Researcher: The target is a bacterial DUF4258 domain-containing protein: MIDMERVTRCVASQQYCYSRHGDRERQNDALSLDEVEQCLLNGRIIEQYPDTGRGESCLVVGFSNDGKPIHAVCGNMGEKLLIITVYIPTPPKFITPFERGNPK

The starting nanobody, numbered sequentially like the target, is: ELQLVESGGGLVQAGGSLTVSCAASGDISKYHLLGWSRQAPGKERELVAEITDNGYTNYADTVKGRFTISRDNAKNTLYLQMNSLKPEDTAMYYCAALRFGPGSKEDEHWGQGTQVTVSG

Structure prediction before any mutation:
């Protein structure tokens, strides 16, 4: 499973990459690259998506230095961390940045 | 729902080559990850190769240098070119498409598989 040690290490050493949709979604929510890094360096994993033969991934929640809540779905691309998607969590899907609002 | 149909499997001699294809019923450019996985009898399904929507690729160590994943978004088709095949590559090969949306766990689709058998 991906853990926060791997997330933090990959981000701090610049051993990560974005998918195209993930980078586009970041831009659509007006999140800078630095803000996403702030989220990943100081965040925590709130959901784990186990490897069913397609690779593993997880949902990280964190905050930018100015307090924006950020969700990042992270996977692997070889030795690098892959940022699959990024968004600002909002109701109704998330009541708080840590809690889903509706049934999955 | 996205439908994925693999084809191109068959029997091939060791050292030979084979291309397997995965035809999708919808727009694969909307998926964050596409990939090939395989399952040999008595083993768990394992990732073989994957490709992101912007062209990053990753391969299992056991196939690096021999297999190549590619995609044709216009044809909604994913490919796996397999060269220098070994008996250990014998497995059912599955394609998969994966995307994530806000509030969703994941949107994951699998094909039904195509058998590749490599004989010595």
């Amino acid at each position: 499973m991906i853990d926060m040690e791997r997330v933090t290490r990959c981000v701090a050493s610049q051993q990560y990459c974005y998918s195209r949709h993930g980078d586009r979604e970041r831009q659509n929510d007006a999140l800078s690259l630095d803000e996403v890094e702030q989220c990943l360096l100081n965040g925590r994993i709130i959901e784990q998506y186990p490897d069913t033969g397609r690779g593993e991934s997880c949902l990280v929640v964190g905050f930018s230095n100015d307090g924006k809540p950020i969700h990042a779905v992270c996977g692997n691309m070889g030795e690098k961390l892959l940022i699959i998607t990024v968004y600002i969590p909002t109701p109704p899907k998330f009541i708080t940045p840590f809690e889903r609002g509706n049934p999955k | 729902e996205l439908q994925l149909v693999e084809s191109g499997g068959g029997l091939v001699q060791a050292g030979g080559s084979l291309t397997v294809s995965c035809a999708a019923s919808g727009d694969i450019s909307k998926y964050h990850l596409l990939g090939w996985s395989r399952q040999a009898p008595g083993k768990e399904r394992e990732l073989v190769a994957e490709i992101t929507d912007n062209g990053y690729t990753n391969y299992a160590d056991t196939v690096k240098g021999r297999f190549t994943i590619s995609r044709d978004n216009a044809k909604n088709t994913l490919y796996l070119q397999m060269n220098s095949l070994k008996p250990e590559d014998t497995a059912m090969y599955y394609c998969a498409a994966l995307r994530f949306g806000p509030g969703s766990k994941e949107d994951e689709h699998w094909g039904q598989g195509t058998q590749v058998t490599v004989s010595g």

Modeller: All structures and binding effects here are computed predictions, with no experimental measurements behind them.

Researcher: The first trial makes Asp53Tyr in the binder's CDR2. What happens?

Modeller: It is predicted to weaken binding greatly. Asp53 rests against target Ser19 and Arg20 and hydrogen-bonds to the backbone of Arg20 and His21, both in a helix. With tyrosine, the binder has no reliable predicted placement. A large ring probably cannot replace a short carboxylate so close to the target's backbone. The starting design remains the baseline.

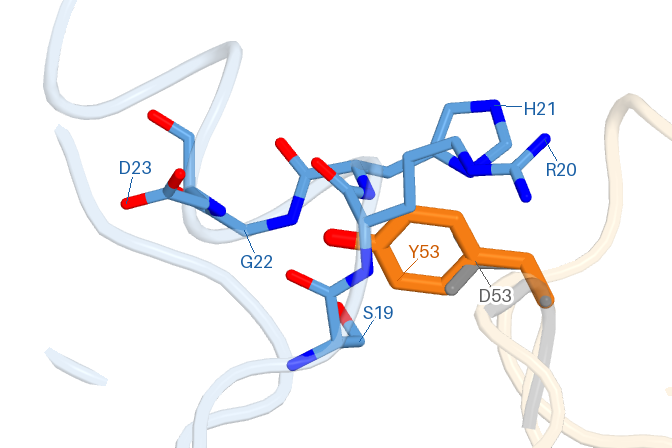
Asp53Tyr overlaid on the baseline pose, with the old side chain gray, the new one orange, and target residues including Ser19, Arg20 and His21 blue. Dashes in these pictures mark polar contacts in a single prediction; the description keeps to bonds found in a majority of the models.

Researcher: What about Gly103Lys, in CDR3?

Modeller: The predicted effect is negative, so glycine stays. Its backbone hydrogen-bonds to target Arg100, whereas the lysine variant's binding position is uncertain. The loop may need glycine's flexibility, or a long positive side chain may sit poorly near that arginine.

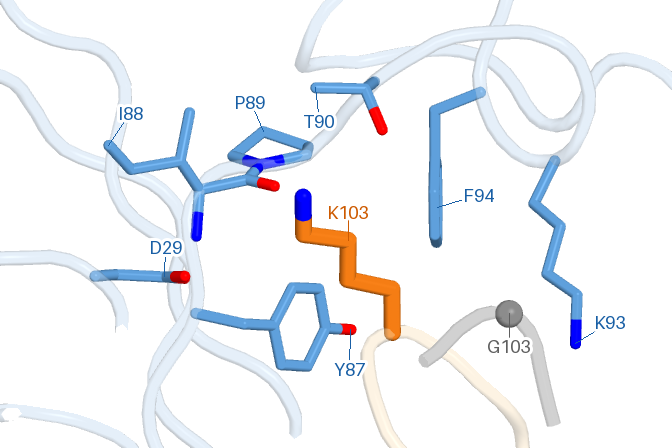
Gly103Lys overlaid on the baseline pose, near target Tyr87, Lys93 and Phe94.

Researcher: How does Glu106Lys, also in CDR3, fare?

Modeller: It is computed to be strongly favorable and joins the baseline. Glu106 forms a salt bridge with target Arg54, while lysine only grazes target Pro50 and Thr52. Elsewhere, binder Asn58 gains contact with target Gly78, binder Pro102 trades target Tyr87 for Lys93, and binder Arg71 comes near the similarly charged target Arg20. These contacts do not readily explain the gain, since losing a salt bridge and bringing like charges together are usually costly.

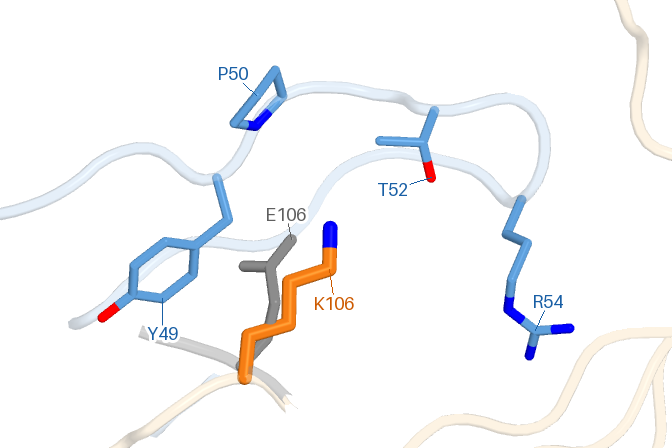
Glu106Lys with target Tyr49, Pro50, Thr52 and Arg54.

Researcher: On that baseline, what does Phe100Gln do in CDR3?

Modeller: It is predicted to weaken binding and is dropped. Phenylalanine lies against target Tyr49, Val73 and Ile84, a hydrophobic patch on the strands. Glutamine keeps only Val73 of these and adds a hydrogen bond to target Ser57. Other CDR3 residues gain contacts with target Tyr87 and Gly55, but binder His32, Leu33 and Ser37 lose interactions with target His21, Leu82 and Gly53, respectively. The new contacts apparently do not repay the loss of an aromatic ring over that patch.

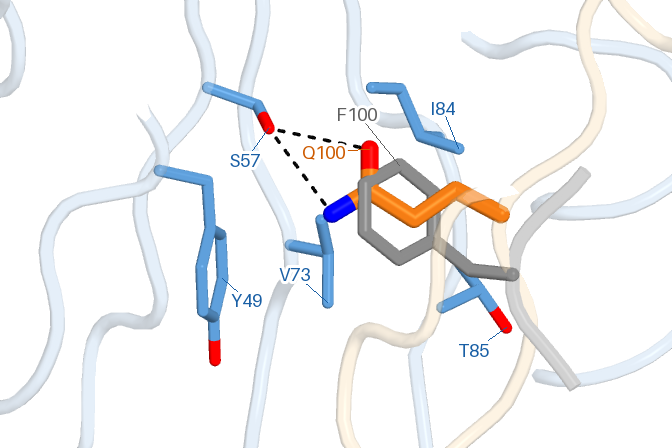
Phe100Gln with target Tyr49, Ser57, Val73 and Ile84.

Researcher: And Asp53Tyr again, now that the binder carries Lys106?

Modeller: The predicted effect is again strongly negative. Here Asp53 has its earlier contacts with target Ser19, Arg20 and His21, plus a hydrogen bond from its own backbone to Arg20. The tyrosine variant still cannot be placed with confidence, so aspartate stays.

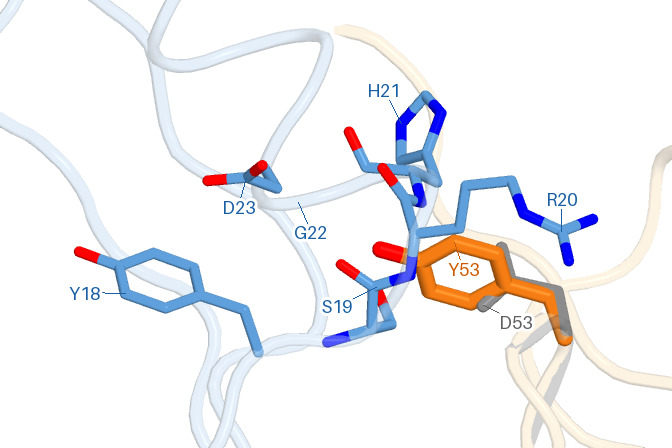
Asp53Tyr superimposed on the baseline pose, beside target Tyr18 through Asp23.

Researcher: What does the neighboring change, Asn54Tyr, give?

Modeller: It is computed to be highly unfavorable. Binder Asn54 hydrogen-bonds to the backbone of target Tyr18 and touches Ser19 and Arg20. No dependable complex emerges with tyrosine, which suggests that the compact amide suits this stretch of backbone. The baseline holds.

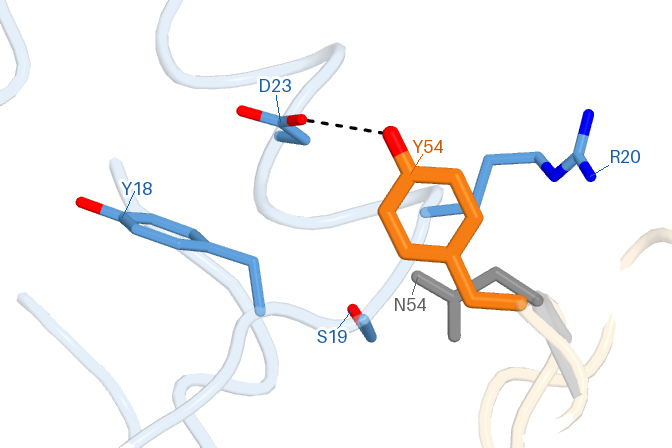
Asn54Tyr with target Tyr18, Ser19, Arg20 and Asp23.

Researcher: How about Leu33Tyr/Asn54Gly, across CDR1 and CDR2?

Modeller: The pair is predicted to weaken binding sharply and is set aside. Binder Leu33 touches target Leu82, and its backbone hydrogen-bonds to target Arg54. The variant's placement is unresolved. Tyrosine might crowd the leucine site, and glycine lacks the amide that bonds to target Tyr18, but their effects cannot be separated.

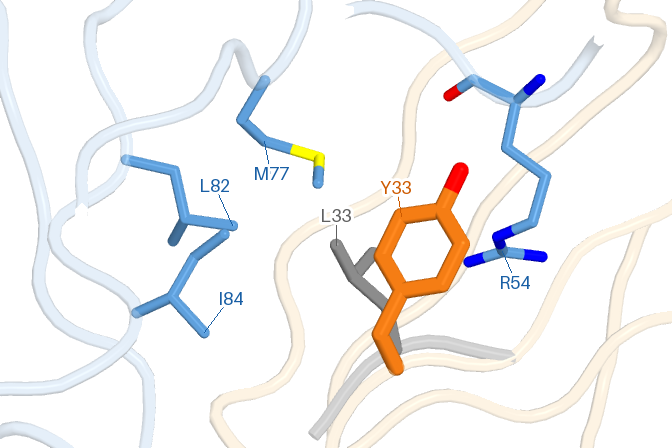
Leu33Tyr overlaid on the baseline pose, with target Arg54, Met77, Leu82 and Ile84.

Researcher: What comes of Glu50Tyr/Tyr56Phe, both in CDR2?

Modeller: The predicted effect is large and negative, leaving the baseline as it is. Both original residues lie against target Met77, and binder Tyr56 also meets target Cys17. The variant gives no trustworthy contacts to compare. Added bulk at position 50, its lost charge or the missing hydroxyl at 56 could each contribute.

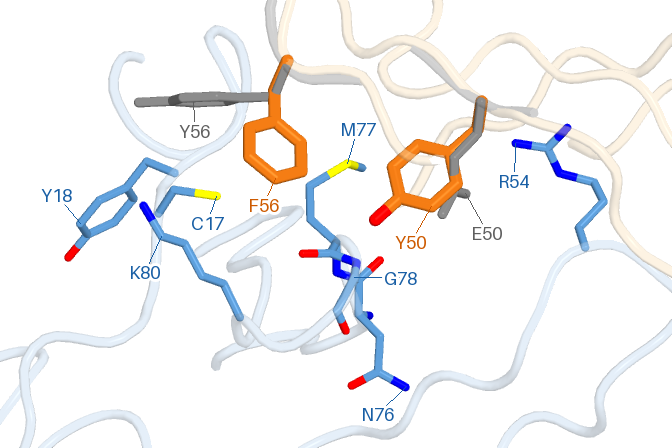
Glu50Tyr/Tyr56Phe laid over the baseline pose, near target Cys17, Arg54 and Met77.

Researcher: And Thr52Val/Asn54Asp, in the same loop?

Modeller: Together they are computed to be strongly unfavorable, and neither is kept. Binder Thr52 contacts target Met77 and Leu82, while binder Asn54 bonds to the target's Tyr18 backbone. Both changes roughly preserve shape, yet the binding arrangement becomes uncertain. Polar chemistry may matter here, since valine removes a hydroxyl and aspartate replaces a hydrogen-bond donor with a negative charge.

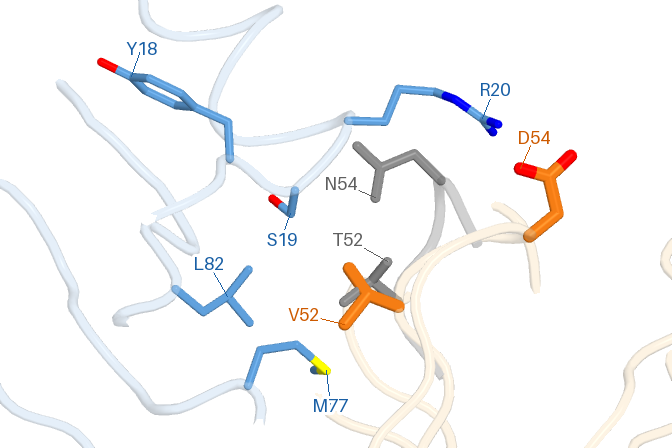
Thr52Val/Asn54Asp on the baseline pose, with target Tyr18, Arg20, Met77 and Leu82.

Researcher: What is the result of Gly103Arg/Glu108Lys in CDR3?

Modeller: Binding is predicted to weaken greatly, so the baseline stands. Binder Gly103 bonds through its backbone to target Arg100, and binder Glu108 hydrogen-bonds to target Thr52 and leans on Arg54. The variant has no convincing placement. Each change puts positive charge near a target arginine, so repulsion is plausible, though neither is tested alone.

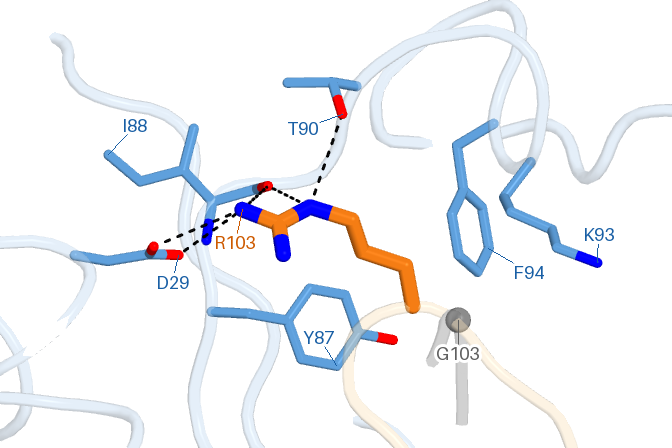
Gly103Arg with target Asp29, Tyr87, Lys93 and Phe94.

Researcher: How does Gly35Gln/Tyr56Trp, in CDR1 and CDR2, turn out?

Modeller: It is computed to be very unfavorable and is discarded. Binder Gly35 just brushes target Arg54, and binder Tyr56 covers target Cys17 and Met77. Both replacements are larger and might not fit, but the predicted complex is too uncertain to locate a clash.

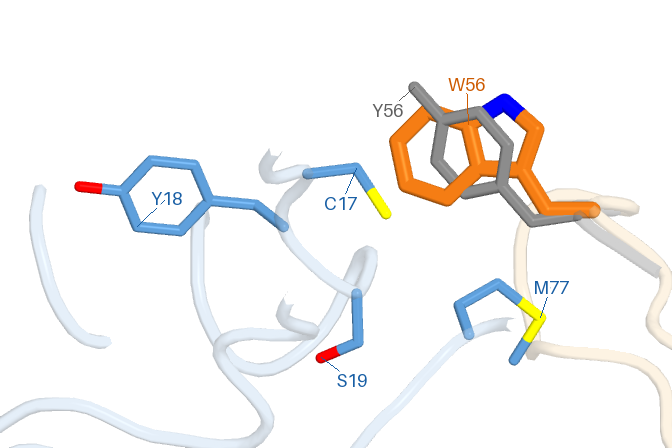
Tyr56Trp overlaid on the baseline pose, beside target Cys17, Tyr18, Ser19 and Met77.

Researcher: What about Asp53Glu/Asn58Asp in CDR2?

Modeller: The predicted effect is strongly negative, and both originals stay. Each hydrogen-bonds to the target's backbone, Asp53 at Arg20 and His21, and Asn58 at Gly78, where it also touches Met77. The variant cannot be positioned reliably. Glutamate keeps the charge but may reach too far, while aspartate at 58 gives up the amide's donor group. Either could be responsible.

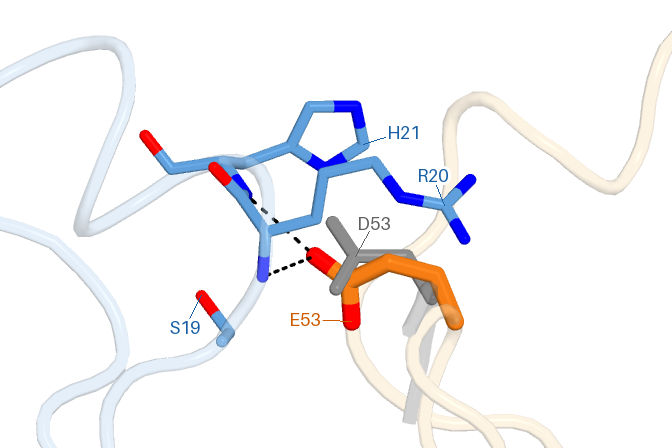
Asp53Glu with target Ser19, Arg20 and His21.

Researcher: What does Ser104Asn do in CDR3?

Modeller: It is predicted to weaken binding substantially, so serine is retained. Serine hydrogen-bonds to target Tyr49 and Arg100 and nestles against Leu59 and Tyr87. Asparagine keeps only the Tyr87 contact. Binder Arg45 also loses contact with target Gly53, as does binder Pro102 with target Lys93. The site seems to accommodate a small hydroxyl better than a longer amide.

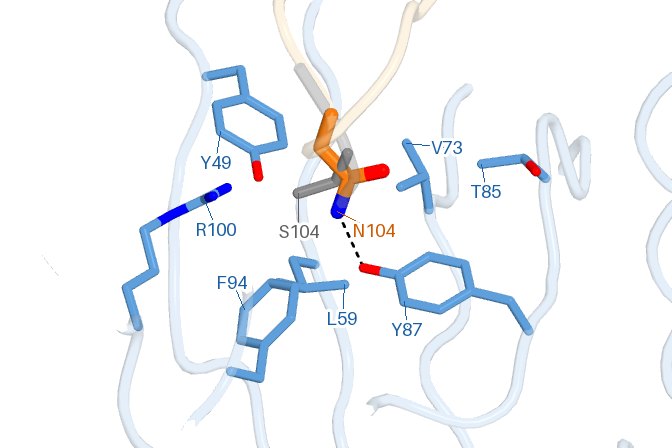
Ser104Asn among target Tyr49, Leu59, Tyr87 and Arg100.

Researcher: And Leu33Val/Glu50Phe, in CDR1 and CDR2?

Modeller: That pair is computed to be highly unfavorable and is not adopted. Binder Leu33 and Glu50 meet target Leu82 and Met77, respectively, and the variant yields no credible binding arrangement. Valine may fall short of its partner, or phenylalanine may be too bulky. Both trials with a ring at position 50 fare poorly, but each includes another change.

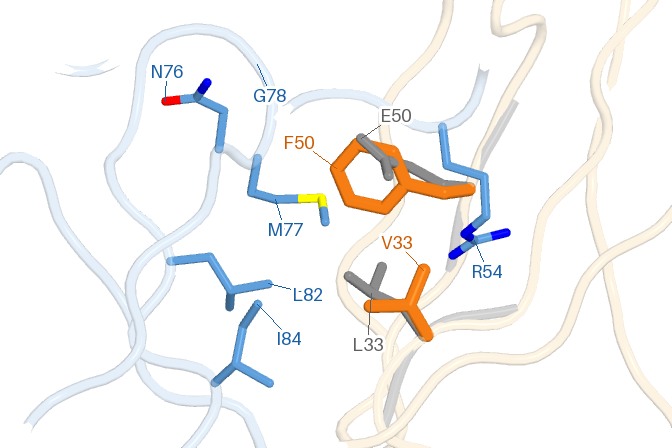
Leu33Val/Glu50Phe superimposed on the baseline pose, with target Arg54, Met77, Leu82 and Ile84.

Researcher: How does Tyr56Phe/Phe100Asn, in CDR2 and CDR3, compare with the baseline?

Modeller: Its predicted effect is strongly negative, so it is dropped. Binder Tyr56 contacts target Cys17 and Met77, and binder Phe100 covers target Tyr49, Val73 and Ile84. Where the variant sits is unclear. Lost hydrophobic coverage would agree with Phe100Gln, although the change at 56 may contribute too.

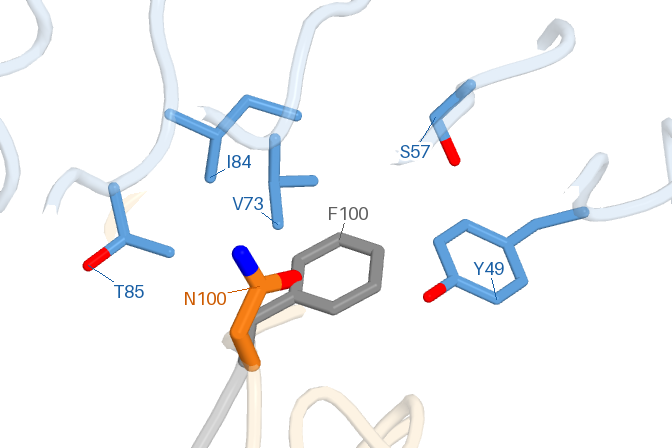
Phe100Asn laid over the baseline pose, near target Tyr49, Val73 and Ile84.

Researcher: What happens with Ala96Glu, at the start of CDR3?

Modeller: It is predicted to weaken binding severely, and alanine stays. Alanine sits against target Arg54. Glutamate could in principle pair with that arginine, but no reliable complex is predicted. There may be room only for a small side chain.

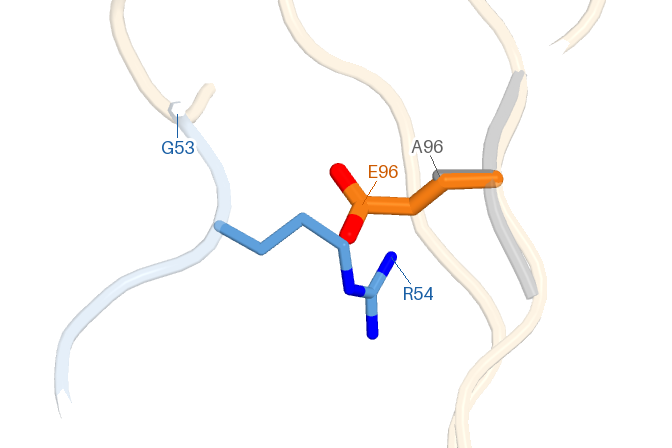
Ala96Glu overlaid on the baseline pose, beside target Gly53 and Arg54.

Researcher: What about His32Gln/Tyr56His, in CDR1 and CDR2?

Modeller: The pair is predicted to strengthen binding and enters the baseline. Gln32 keeps histidine's hydrogen bond to target His21 and its packing against His21 and Ile84, and it also reaches Ser19. Binder His56 touches target Cys17 and Met77, as tyrosine does. Elsewhere, binder Glu108 gains a salt bridge with target Arg54, and binder Arg71 is no longer close to target Arg20. Preserved packing and better charge pairing may explain the gain, but neither change can be credited alone.

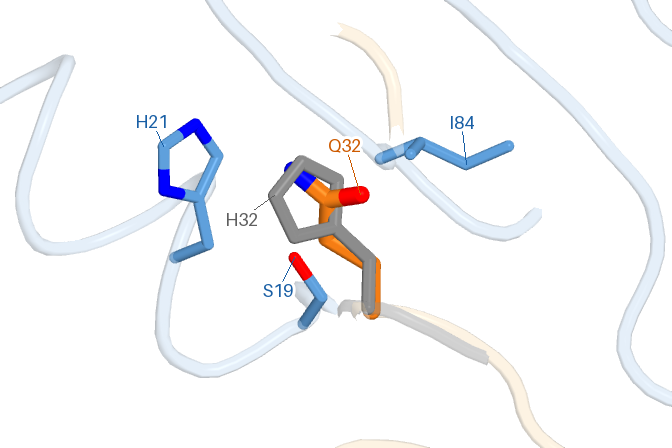
His32Gln with target Ser19, His21 and Ile84.

Researcher: Which design is best overall?

Modeller: The one carrying His32Gln/Tyr56His/Glu106Lys. It is computed to be far more favorable than the start, with moderate confidence in its predicted interface. Its sequence is: ELQLVESGGGLVQAGGSLTVSCAASGDISKYQLLGWSRQAPGKERELVAEITDNGHTNYADTVKGRFTISRDNAKNTLYLQMNSLKPEDTAMYYCAALRFGPGSKKDEHWGQGTQVTVSG

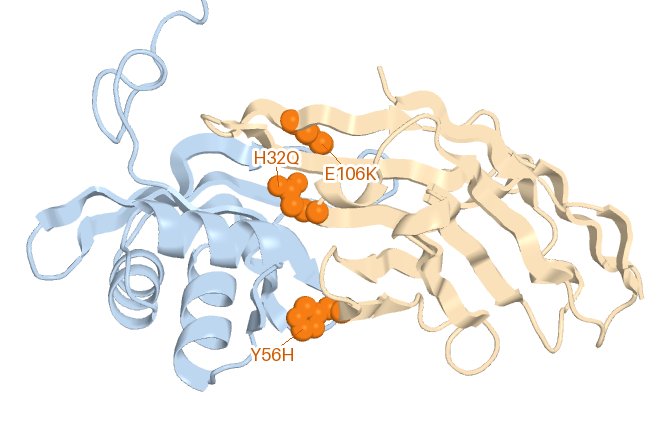
The whole final complex, with the target pale blue, the binder pale orange and the side chains that differ from the start as orange spheres.

Researcher: What does this target want from a binder?

Modeller: In CDR2, the predictions favor short polar side chains that bond to the target's backbone: Asp53 and Asn54 along target Tyr18 to His21 and, less certainly, Asn58 at target Gly78. Binder Glu50, Thr52 and His56 gather around target Met77. In CDR1, Leu33 meets target Leu82 and Gln32 bonds to target His21, though Gln32 and His56 are supported only as a pair.

In CDR3, they favor aromatic Phe100 on the hydrophobic strands and small residues at Ala96, Gly103 and Ser104. Target Gly53 and Arg54 are surrounded by binder Leu98 and the acidic Glu108, along with framework Ser37, Arg45, Leu47 and Trp110. Lysine is preferred to glutamate at binder position 106, so a modelled salt bridge is not always worth keeping.

The predictions argue against tyrosine at binder positions 53 or 54, polar amides at 100, and larger side chains at 96, 103 or 104. Rings at 50 and lysine at 108 also look risky, although that evidence comes only from paired changes.